Designing a nanobody against a Chryseobacterium TonB domain protein

A phenylalanine in a target loop sits between a helix and a strand at this site on a TonB C-terminal domain-containing protein from Chryseobacterium. All structures and binding effects described here come from a prediction model, not from laboratory experiments.

Target sequence: MKALFLSLFCLISSFCFSQQKEEFRLVKNYYNQHRSMLSTEFKKKFDLESDSFRKASIKVDFTLFMKKMDSIENVSMIAALLKVRNTEDLQSLKSPKSLSEITTEKPFVFEKSADYPGGFNTLRQEVANLFYTDGVYTEAKTVKTDVAFIVEKDGSISNVHAQGNNFTFNRQAEIALYSISEKFSPAIIKGETVRHQLTLPLTLTIED

Starting nanobody: EVQLVESGGGLVQAGGSLRLSCVASGIIDMPPRMAWYRQPPGNERDWVATIEDRFIFFADSVKGRFTVSRDNAKNTLYLQMNSLEPEDTATYYCWDKIFNIWGQGTLVTVSS

This is the structural model for those sequences.
């Protein structure tokens, strides 16, 4: 009875963190679907036009509509971030034991460190591809942040917090990391999966 | 039809510099989101850098040594590679996100 209850509690916790990733996935899927429909209509209009000046005008319109859709999607992503943050904060107040089971770095080497499919270079590539750069406001030529996050026992991520000097870069970095498509392989100590905090350093360089 | 053609590869000694070009054809302006990738001999393709408008992300292995720029008048994306190391030996490809188009690649060989 205690083992069954403990197993159910672990499943509920994992489901809650999977639900957090679902918030960002639903937004992304919704706007990707609309982008696909829009691309089809603009391609049809472009292919039917024979005048080169009008073809160029169609491309300008397409670019403007895509930029607008990216902006609207990012508003929804910010709302998702606020919702996920509130959920995580509430969970830490309701179930301190569950959220306090973060394995801090020990003097011993992990049996297996948490890892992303294809490694951290693949993770950085995906974050860069998901990143909304128009949401970053800076006069600096280089913007840096360290994105701390927890890899859960099921390989999902939670508690994503960027710590850098640029507020808008931090928010966009958090959104991009929450939006990744793959799960981690979780960290292992003595044959047991454990929660593990990782840090992803990100640098954005601005070309003049 | 949109096409990407890389050039500027060649043999260079360690510590040297090389500038790669990626020319886009079949489009009036360069796409706003492009990237450089490389494939070392016998290995999988690795990400090098992504550019969106004026914003650039770099892979850790090249940060500080490589820069990316574009010339919209020439529809050309550049990869400036400095302080080259033998580990930078690879075929370099440019990629466009909107059309999901790859170039054919240009070989860079860095000798010690």
């Amino acid at each position: 009875m205690k083992a069954l209850f403990l197993s159910l509690f672990c499943l509920i916790s994992s489901f809650c963190f999977s639900q957090q990733k679902e918030e960002f996935r639903l937004v992304k899927n919704y706007y990707n679907q609309h982008r696909s429909m829009l691309s089809t209509e603009f391609k049809k209009k472009f292919d039917l036009e024979s005048d080169s000046f009008r073809k160029a005008s169609i491309k300008v319109d397409f670019t403007l509509f895509m930029k607008k859709m990216d902006s609207i999607e990012n508003v929804s992503m910010i709302a998702a971030l606020l919702k996920v943050r509130n959920t995580e904060d509430l969970q830490s107040l309701k179930s301190p034991k569950s959220l306090s089971e973060i394995t801090t770095e020990k003097p011993f080497v992990f049996e297996k460190s948490a890892d992303y499919p294809g490694g951290f270079n693949t993770l950085r590539q995906e974050v860069a591809n998901l990143f909304y750069t128009d949401g970053v406001y800076t006069e600096a030529k280089t913007v840096k942040t360290d994105v701390a996050f927890i890899v859960e026992k099921d390989g999902s991520i939670s508690n994503v917090h960027a710590q850098g000097n640029n507020f808008t870069f931090n928010r966009q970095a958090e959104i991009a990391l929450y939006s990744i498509s793959e799960k981690f392989s979780p960290a292992i100590i003595k044959g047991e999966t454990v929660r593990h905090q990782l840090t992803l350093p990100l640098t954005l360089t601005i070309e003049d | 039809e949109v096409q990407l053609v890389e050039s500027g590869g060649g043999l260079v000694q360690a510590g040297g510099s090389l500038r790669l070009s990626c020319v886009a054809s079949g489009i009036i302006d360069m796409p706003p989101r492009m990237a450089w990738y490389r494939q070392p001999p016998g290995n999988e393709r690795d990400w090098v850098a992504t550019i969106e408008d004026r914003f650039i992300f770099f892979a850790d292995s090249v940060k500080g040594r490589f820069t990316v720029s574009r010339d919209n008048a020439k529809n050309t994306l550049y990869l400036q590679m400095n302080s080259l190391e033998p580990e930078d030996t690879a075929t370099y490809y440019c990629w466009d996100k909107i059309f999901n188009i790859w170039g054919q690649g240009t070989l860079v060989t860095v000798s010690s």

Numbering is sequential along each chain, rather than by an antibody scheme. Mutated residues belong to the binder, and the residues they contact belong to the target. Each step modifies the running best, initially the starting nanobody.

1. What do Arg33 to Phe and Phe57 to Tyr do together? In CDR1, Arg33 hydrogen-bonds to the backbone of Ala128 and Asn129; in CDR2, Phe57 rests against Ala128, Phe131 and Leu204. Result: Predicted affinity falls sharply, and the model finds no reliable pose. Lost hydrogen bonds or a hydroxyl in a nonpolar patch could be responsible.

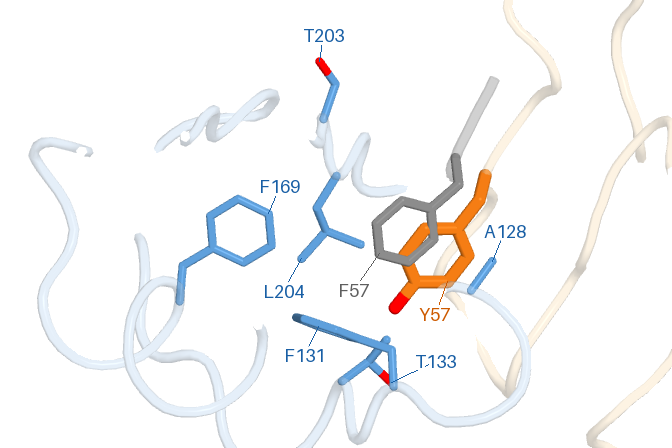
Phe57 to Tyr near Ala128, Phe131 and Leu204, with the old side chain gray, the new one orange and target residues blue. Only one of the repeated predictions is pictured each time, with dashes for its possible hydrogen bonds; some don't hold up in repeat predictions, and the text doesn't count them.

2. How does Phe58 to Tyr fare? This CDR2 ring only grazes Thr205 on the target's strand. Result: Predicted binding is stronger, and the mutation joins the running best. Tyr58 settles against Thr205, perhaps because a ring with a polar tip suits these polar surroundings.

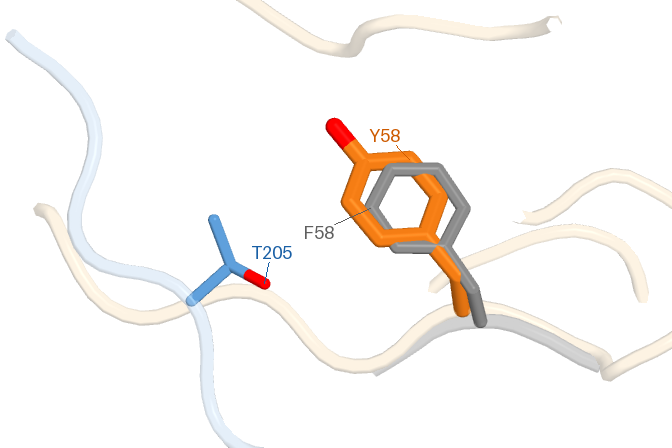
Phe58 to Tyr beside Thr205.

3. What follows from Phe99 to Ile? This CDR3 residue leans on Phe62 in a target helix. Result: The mutation is predicted to diminish binding and is dropped. Ile99 still reaches Phe62, but may fit it less well than a flat ring. The binder also loses Tyr58's contact with Thr205 and Arg33's bond to Asn129.

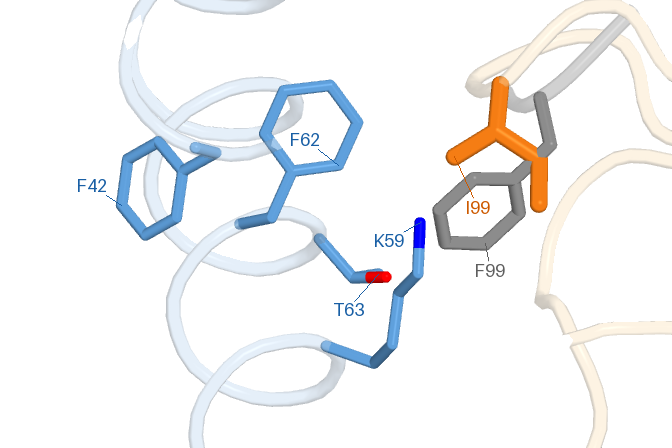
Phe99 to Ile near Lys59, Phe62 and Thr63.

4. What about Thr50 to Tyr with Phe57 to Ile? In CDR2, Thr50 hydrogen-bonds to Asn129, while Phe57 nestles among Ala128, Phe131, Phe169, Thr203 and Leu204. Result: The pair is predicted to be severely damaging, with no dependable pose. Tyrosine may crowd the helix, or isoleucine may fill the pocket poorly.

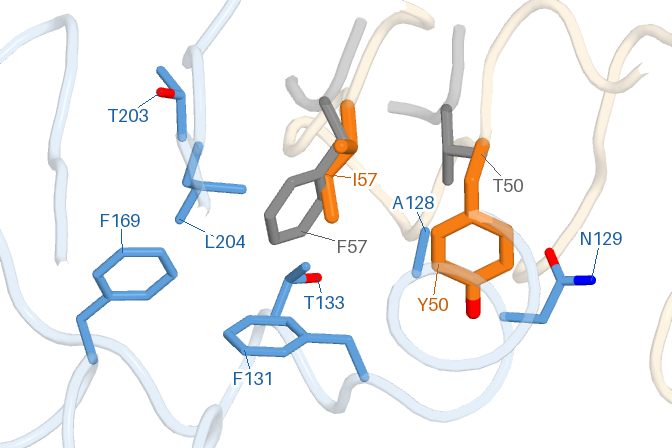
Thr50 to Tyr and Phe57 to Ile near Asn129, Phe131 and Leu204.

5. How does the interface respond to Glu52 to Phe? This CDR2 glutamate hydrogen-bonds to Thr133 but lies near the similarly charged Asp134. Result: Predicted binding is much weaker, so Glu52 stays. Phe52 touches Thr133 without hydrogen-bonding. Losing all polarity here may cost more than relieving the repulsion gains.

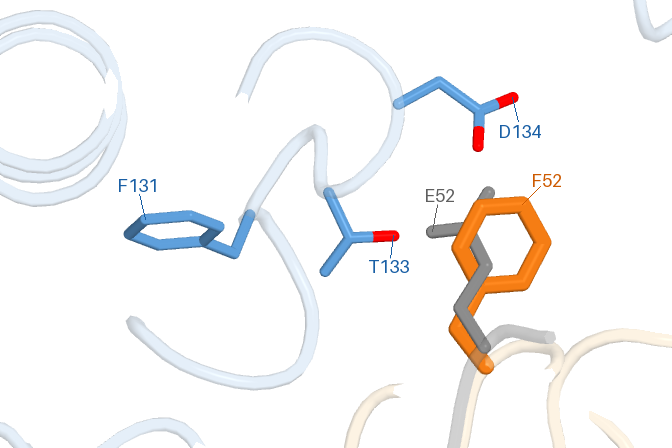
Glu52 to Phe near Thr133 and Asp134.

6. What does Phe57 to Tyr do alone? The original ring occupies the pocket that includes Phe131, Phe169 and Leu204. Result: Predicted affinity falls steeply, and no convincing pose emerges. The pocket probably cannot accommodate a hydroxyl. This mutation could account for step 1, leaving the effect of replacing binder Arg33 unknown.

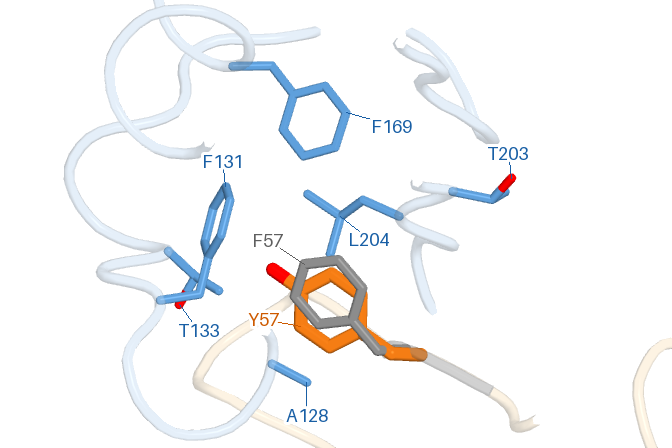
Phe57 to Tyr, laid onto the earlier pose, near Phe131, Phe169 and Leu204.

7. What happens with Thr50 to Lys and Ala59 to Lys? Thr50 bonds to Asn129, and Ala59, also in CDR2, only brushes Asn121. Result: The pair is predicted to diminish binding greatly, and the model cannot place the binder reliably. Long, positive side chains may suit a helix bearing Arg124 poorly, though neither is tested alone.

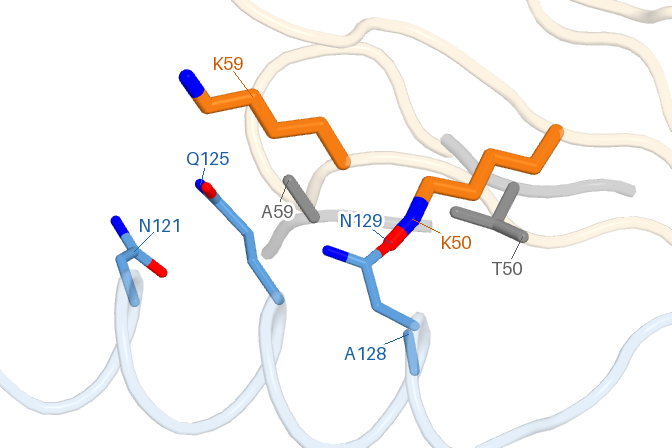
Thr50 to Lys and Ala59 to Lys near Asn121, Gln125 and Asn129.

8. What is the effect of Phe55 to Ala? This CDR2 ring lies against Thr133, Leu204 and Ile206. Result: The mutation is predicted to boost binding greatly and is carried forward. Ala55 still touches Thr133 and Leu204. Elsewhere, binder Ile98 gains contact with Thr63, while Thr50 and Tyr58 lose their holds on Asn129 and Thr205. The smaller side chain may let the loop seat more comfortably, though the contacts alone do not explain the gain.

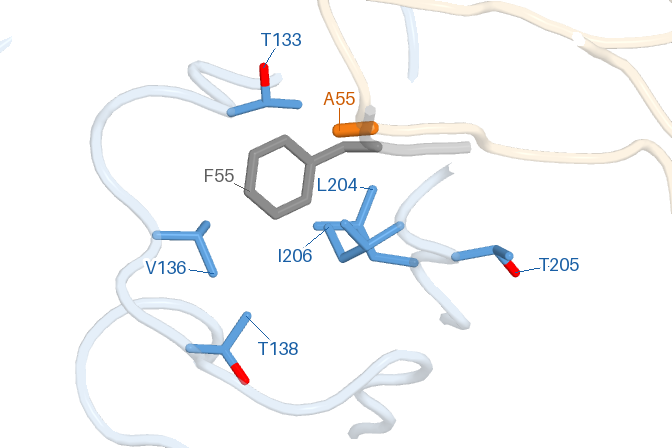
Phe55 to Ala near Thr133, Leu204 and Ile206.

9. How do Thr50 to Leu and Ile56 to Val fare together? Thr50 now just skims Ala128; Ile56, in CDR2, forms a backbone-to-backbone hydrogen bond with Thr205 and touches Glu207. Result: Predicted affinity rises, and both mutations enter the running best. Leu50 covers Ala128 and Asn129, while Val56 preserves the old contacts. Binder Arg54 gains a salt bridge to Asp208, and Tyr58 returns to Thr205. Better packing against the helix is plausible, but neither mutation can be credited separately.

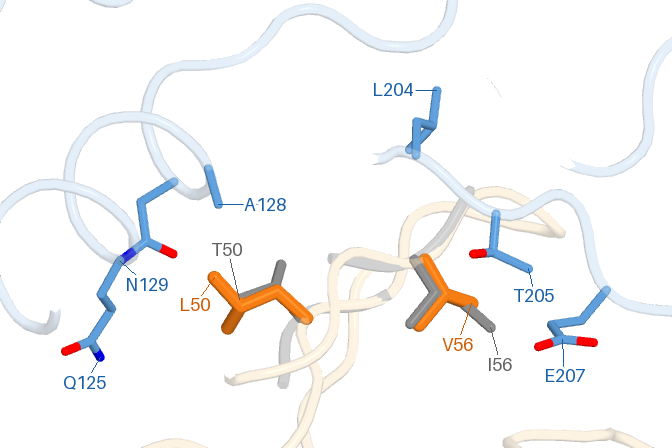
Thr50 to Leu and Ile56 to Val near Ala128, Asn129, Thr205 and Glu207.

10. What does Glu52 to Tyr do? The glutamate still sits near Asp134, now without its bond to Thr133. Result: Predicted binding is essentially unchanged, and Glu52 remains. Tyr52 meets Thr133 and hydrogen-bonds to the backbone of Ala128 and Asn129. Its hydroxyl may explain why it fares better than phenylalanine, although the surrounding design has also changed.

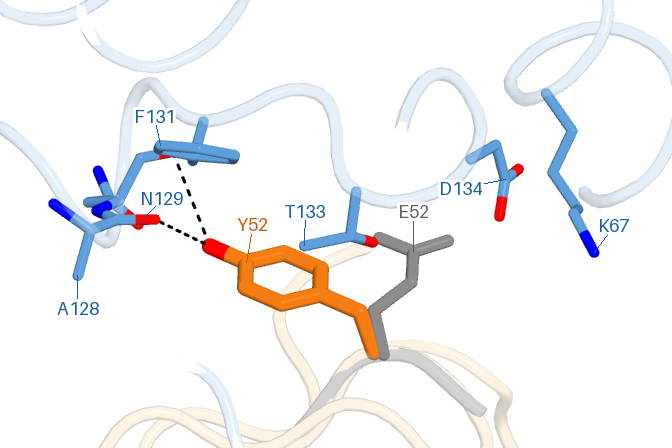
Glu52 to Tyr near Ala128, Asn129, Thr133 and Asp134.

11. What comes of Leu50 to Trp? Leucine lies across Ala128 and Asn129. Result: The mutation is predicted to be damaging, so Leu50 stays. Trp50 contacts the same residues, but the binder's framework residues Asp46 and Trp47 lose their hydrogen bonds to Asn121. The bulky ring may shift the framework against the helix.

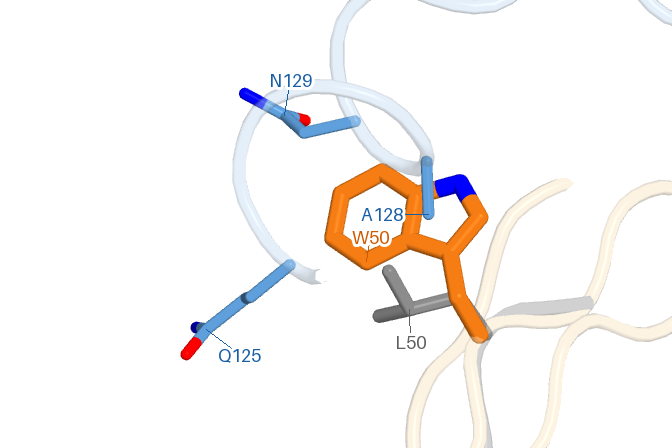
Leu50 to Trp near Gln125, Ala128 and Asn129.

12. What about Leu50 to Pro with Phe57 to Pro? Leu50 contacts Ala128 and Asn129, and Phe57 fills the pocket by Phe131. Result: Predicted binding is far weaker, with no trustworthy pose, and the pair is discarded. Proline restricts the backbone and lacks an amide hydrogen, so either mutation could distort CDR2 as well as remove packing.

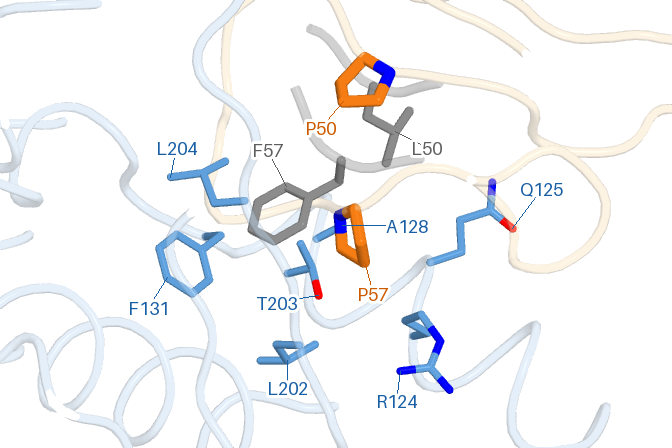
Leu50 to Pro and Phe57 to Pro, laid onto the earlier pose, near Ala128, Phe131 and Leu204.

13. How does Tyr58 to Asn fare? The tyrosine rests on Thr205 and now hydrogen-bonds to Glu207. Result: Predicted affinity falls markedly, and Tyr58 is retained. Asn58 makes no lasting target contact, and binder Arg54 loses its salt bridge to Asp208. Asparagine is probably too short to stand in for the ring.

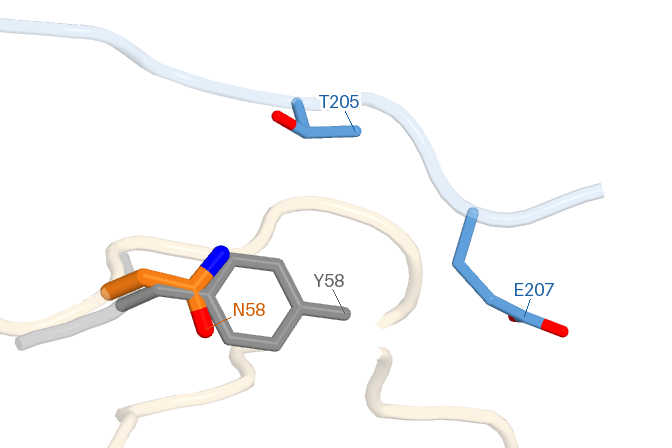
Tyr58 to Asn near Thr205 and Glu207.

14. What does Ile98 to Leu change? This CDR3 residue touches Phe62 and Thr63. Result: The mutation is predicted to be tolerated without clear benefit, so Ile98 stays. Leu98 also reaches Met66, while binder Arg33 trades its salt bridge with target Asp70 for a bond to Asn129's backbone. Either hydrophobic shape seems to fit.

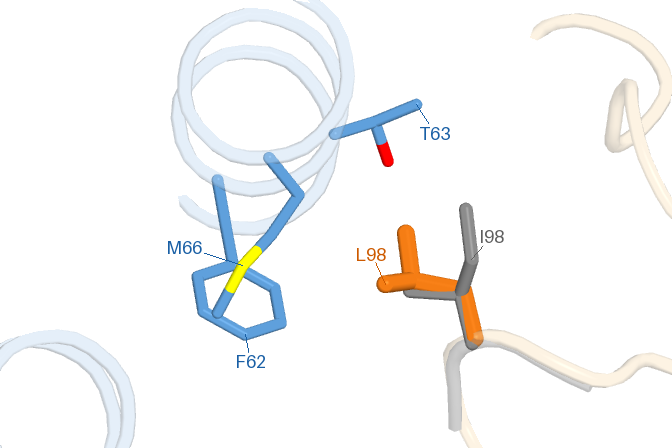
Ile98 to Leu near Phe62, Thr63 and Met66.

15. What follows from Leu50 to Ile with Tyr58 to Phe? Leu50 contacts Ala128 and Asn129, while Tyr58 engages Thr205 and Glu207. Result: Predicted affinity holds about level, and the pair is not adopted. Ile50 lies against Gln125 and Ala128, and Phe58 only brushes Arg124 and Thr205. Beside step 13, this suggests that the ring matters more than its hydroxyl, although Ile50 could mask a loss.

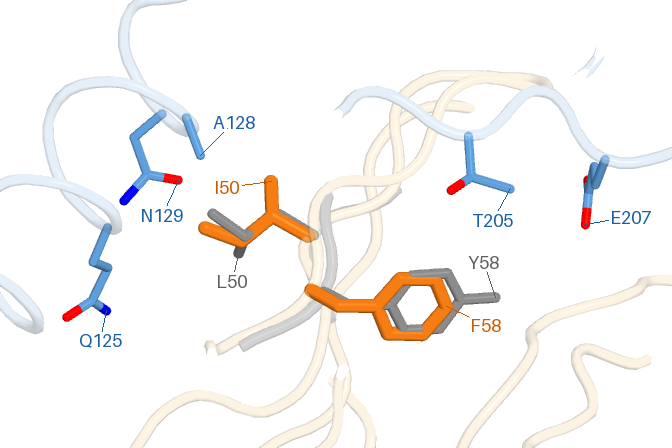
Leu50 to Ile and Tyr58 to Phe near Gln125, Ala128, Thr205 and Glu207.

16. What is the effect of Ile28 to Leu? This CDR1 residue sits against Ala56 and Val60 on a target helix. Result: Predicted binding is much the same, and Ile28 remains. Leu28 additionally touches target Phe53 and Ser57, but these contacts apparently add little.

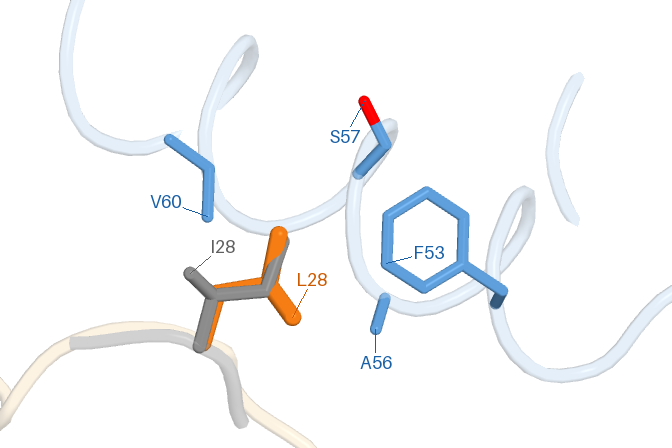
Ile28 to Leu near target Phe53, Ala56, Ser57 and Val60.

17. How does Lys97 to Ser fare? This CDR3 lysine hydrogen-bonds to the backbone of Asn129. Result: Predicted binding is weaker, so Lys97 stays. Ser97 keeps no regular target contact, probably for lack of reach. Binder Arg33 bonds to the Asn129 and Phe131 backbone instead of target Asp70, and the framework's bonds to Asn121 disappear.

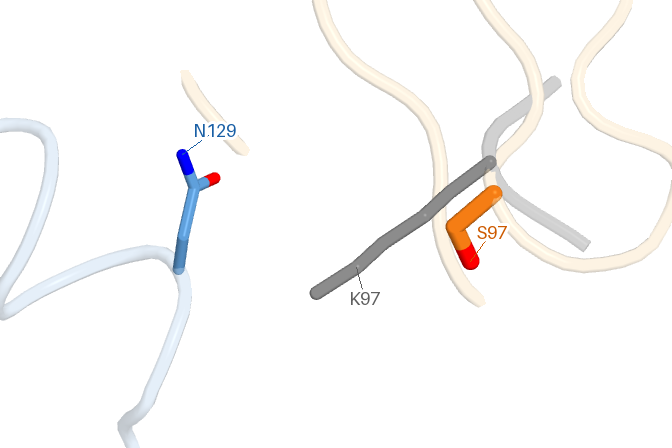
Lys97 to Ser near Asn129.

The overall best comes from step 9 and carries Thr50 to Leu, Phe55 to Ala, Ile56 to Val and Phe58 to Tyr. Its predicted binding is much stronger than the starting nanobody's, and its interface is modelled with confidence.

Final nanobody: EVQLVESGGGLVQAGGSLRLSCVASGIIDMPPRMAWYRQPPGNERDWVALIEDRAVFYADSVKGRFTVSRDNAKNTLYLQMNSLEPEDTATYYCWDKIFNIWGQGTLVTVSS

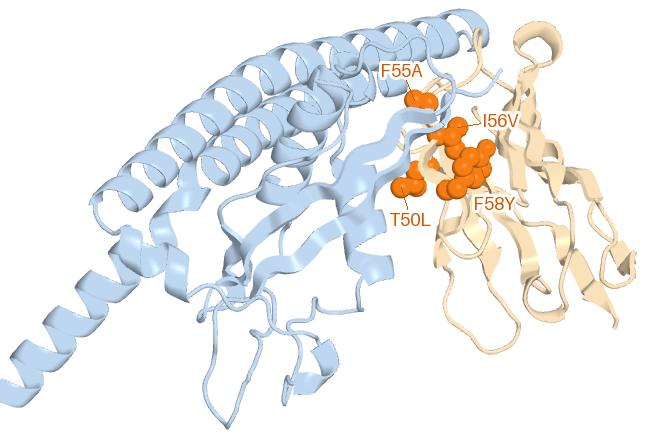
The whole final complex, with the target pale blue, the binder pale orange and side chains that differ from the start as orange spheres.

The predictions favor an interface centered on CDR2. Binder position 57 wants phenylalanine in the pocket by target Phe131, Phe169 and Leu204. Along the target's strand, they favor a small residue at binder position 55, a backbone bond from 56 to Thr205, and an aromatic ring at 58. Leucine or isoleucine at binder position 50 suits the helix around Ala128, and 52 appears to need a polar group. In CDR3, lysine at 97 reaches Asn129, while an aliphatic residue at 98 and phenylalanine at 99 meet Phe62. Salt bridges from binder Arg33, Asp53, Arg54 and Asp60 to target Asp70, Lys67, Asp208 and Arg124, respectively, accompany this packing, though none is tested alone.

On the binder, the predictions argue against a hydroxyl on ring 57, tryptophan at 50, phenylalanine at 52 or 55, isoleucine at 99, and short side chains at 58 or 97. The paired lysines and paired prolines in CDR2 are also disfavored.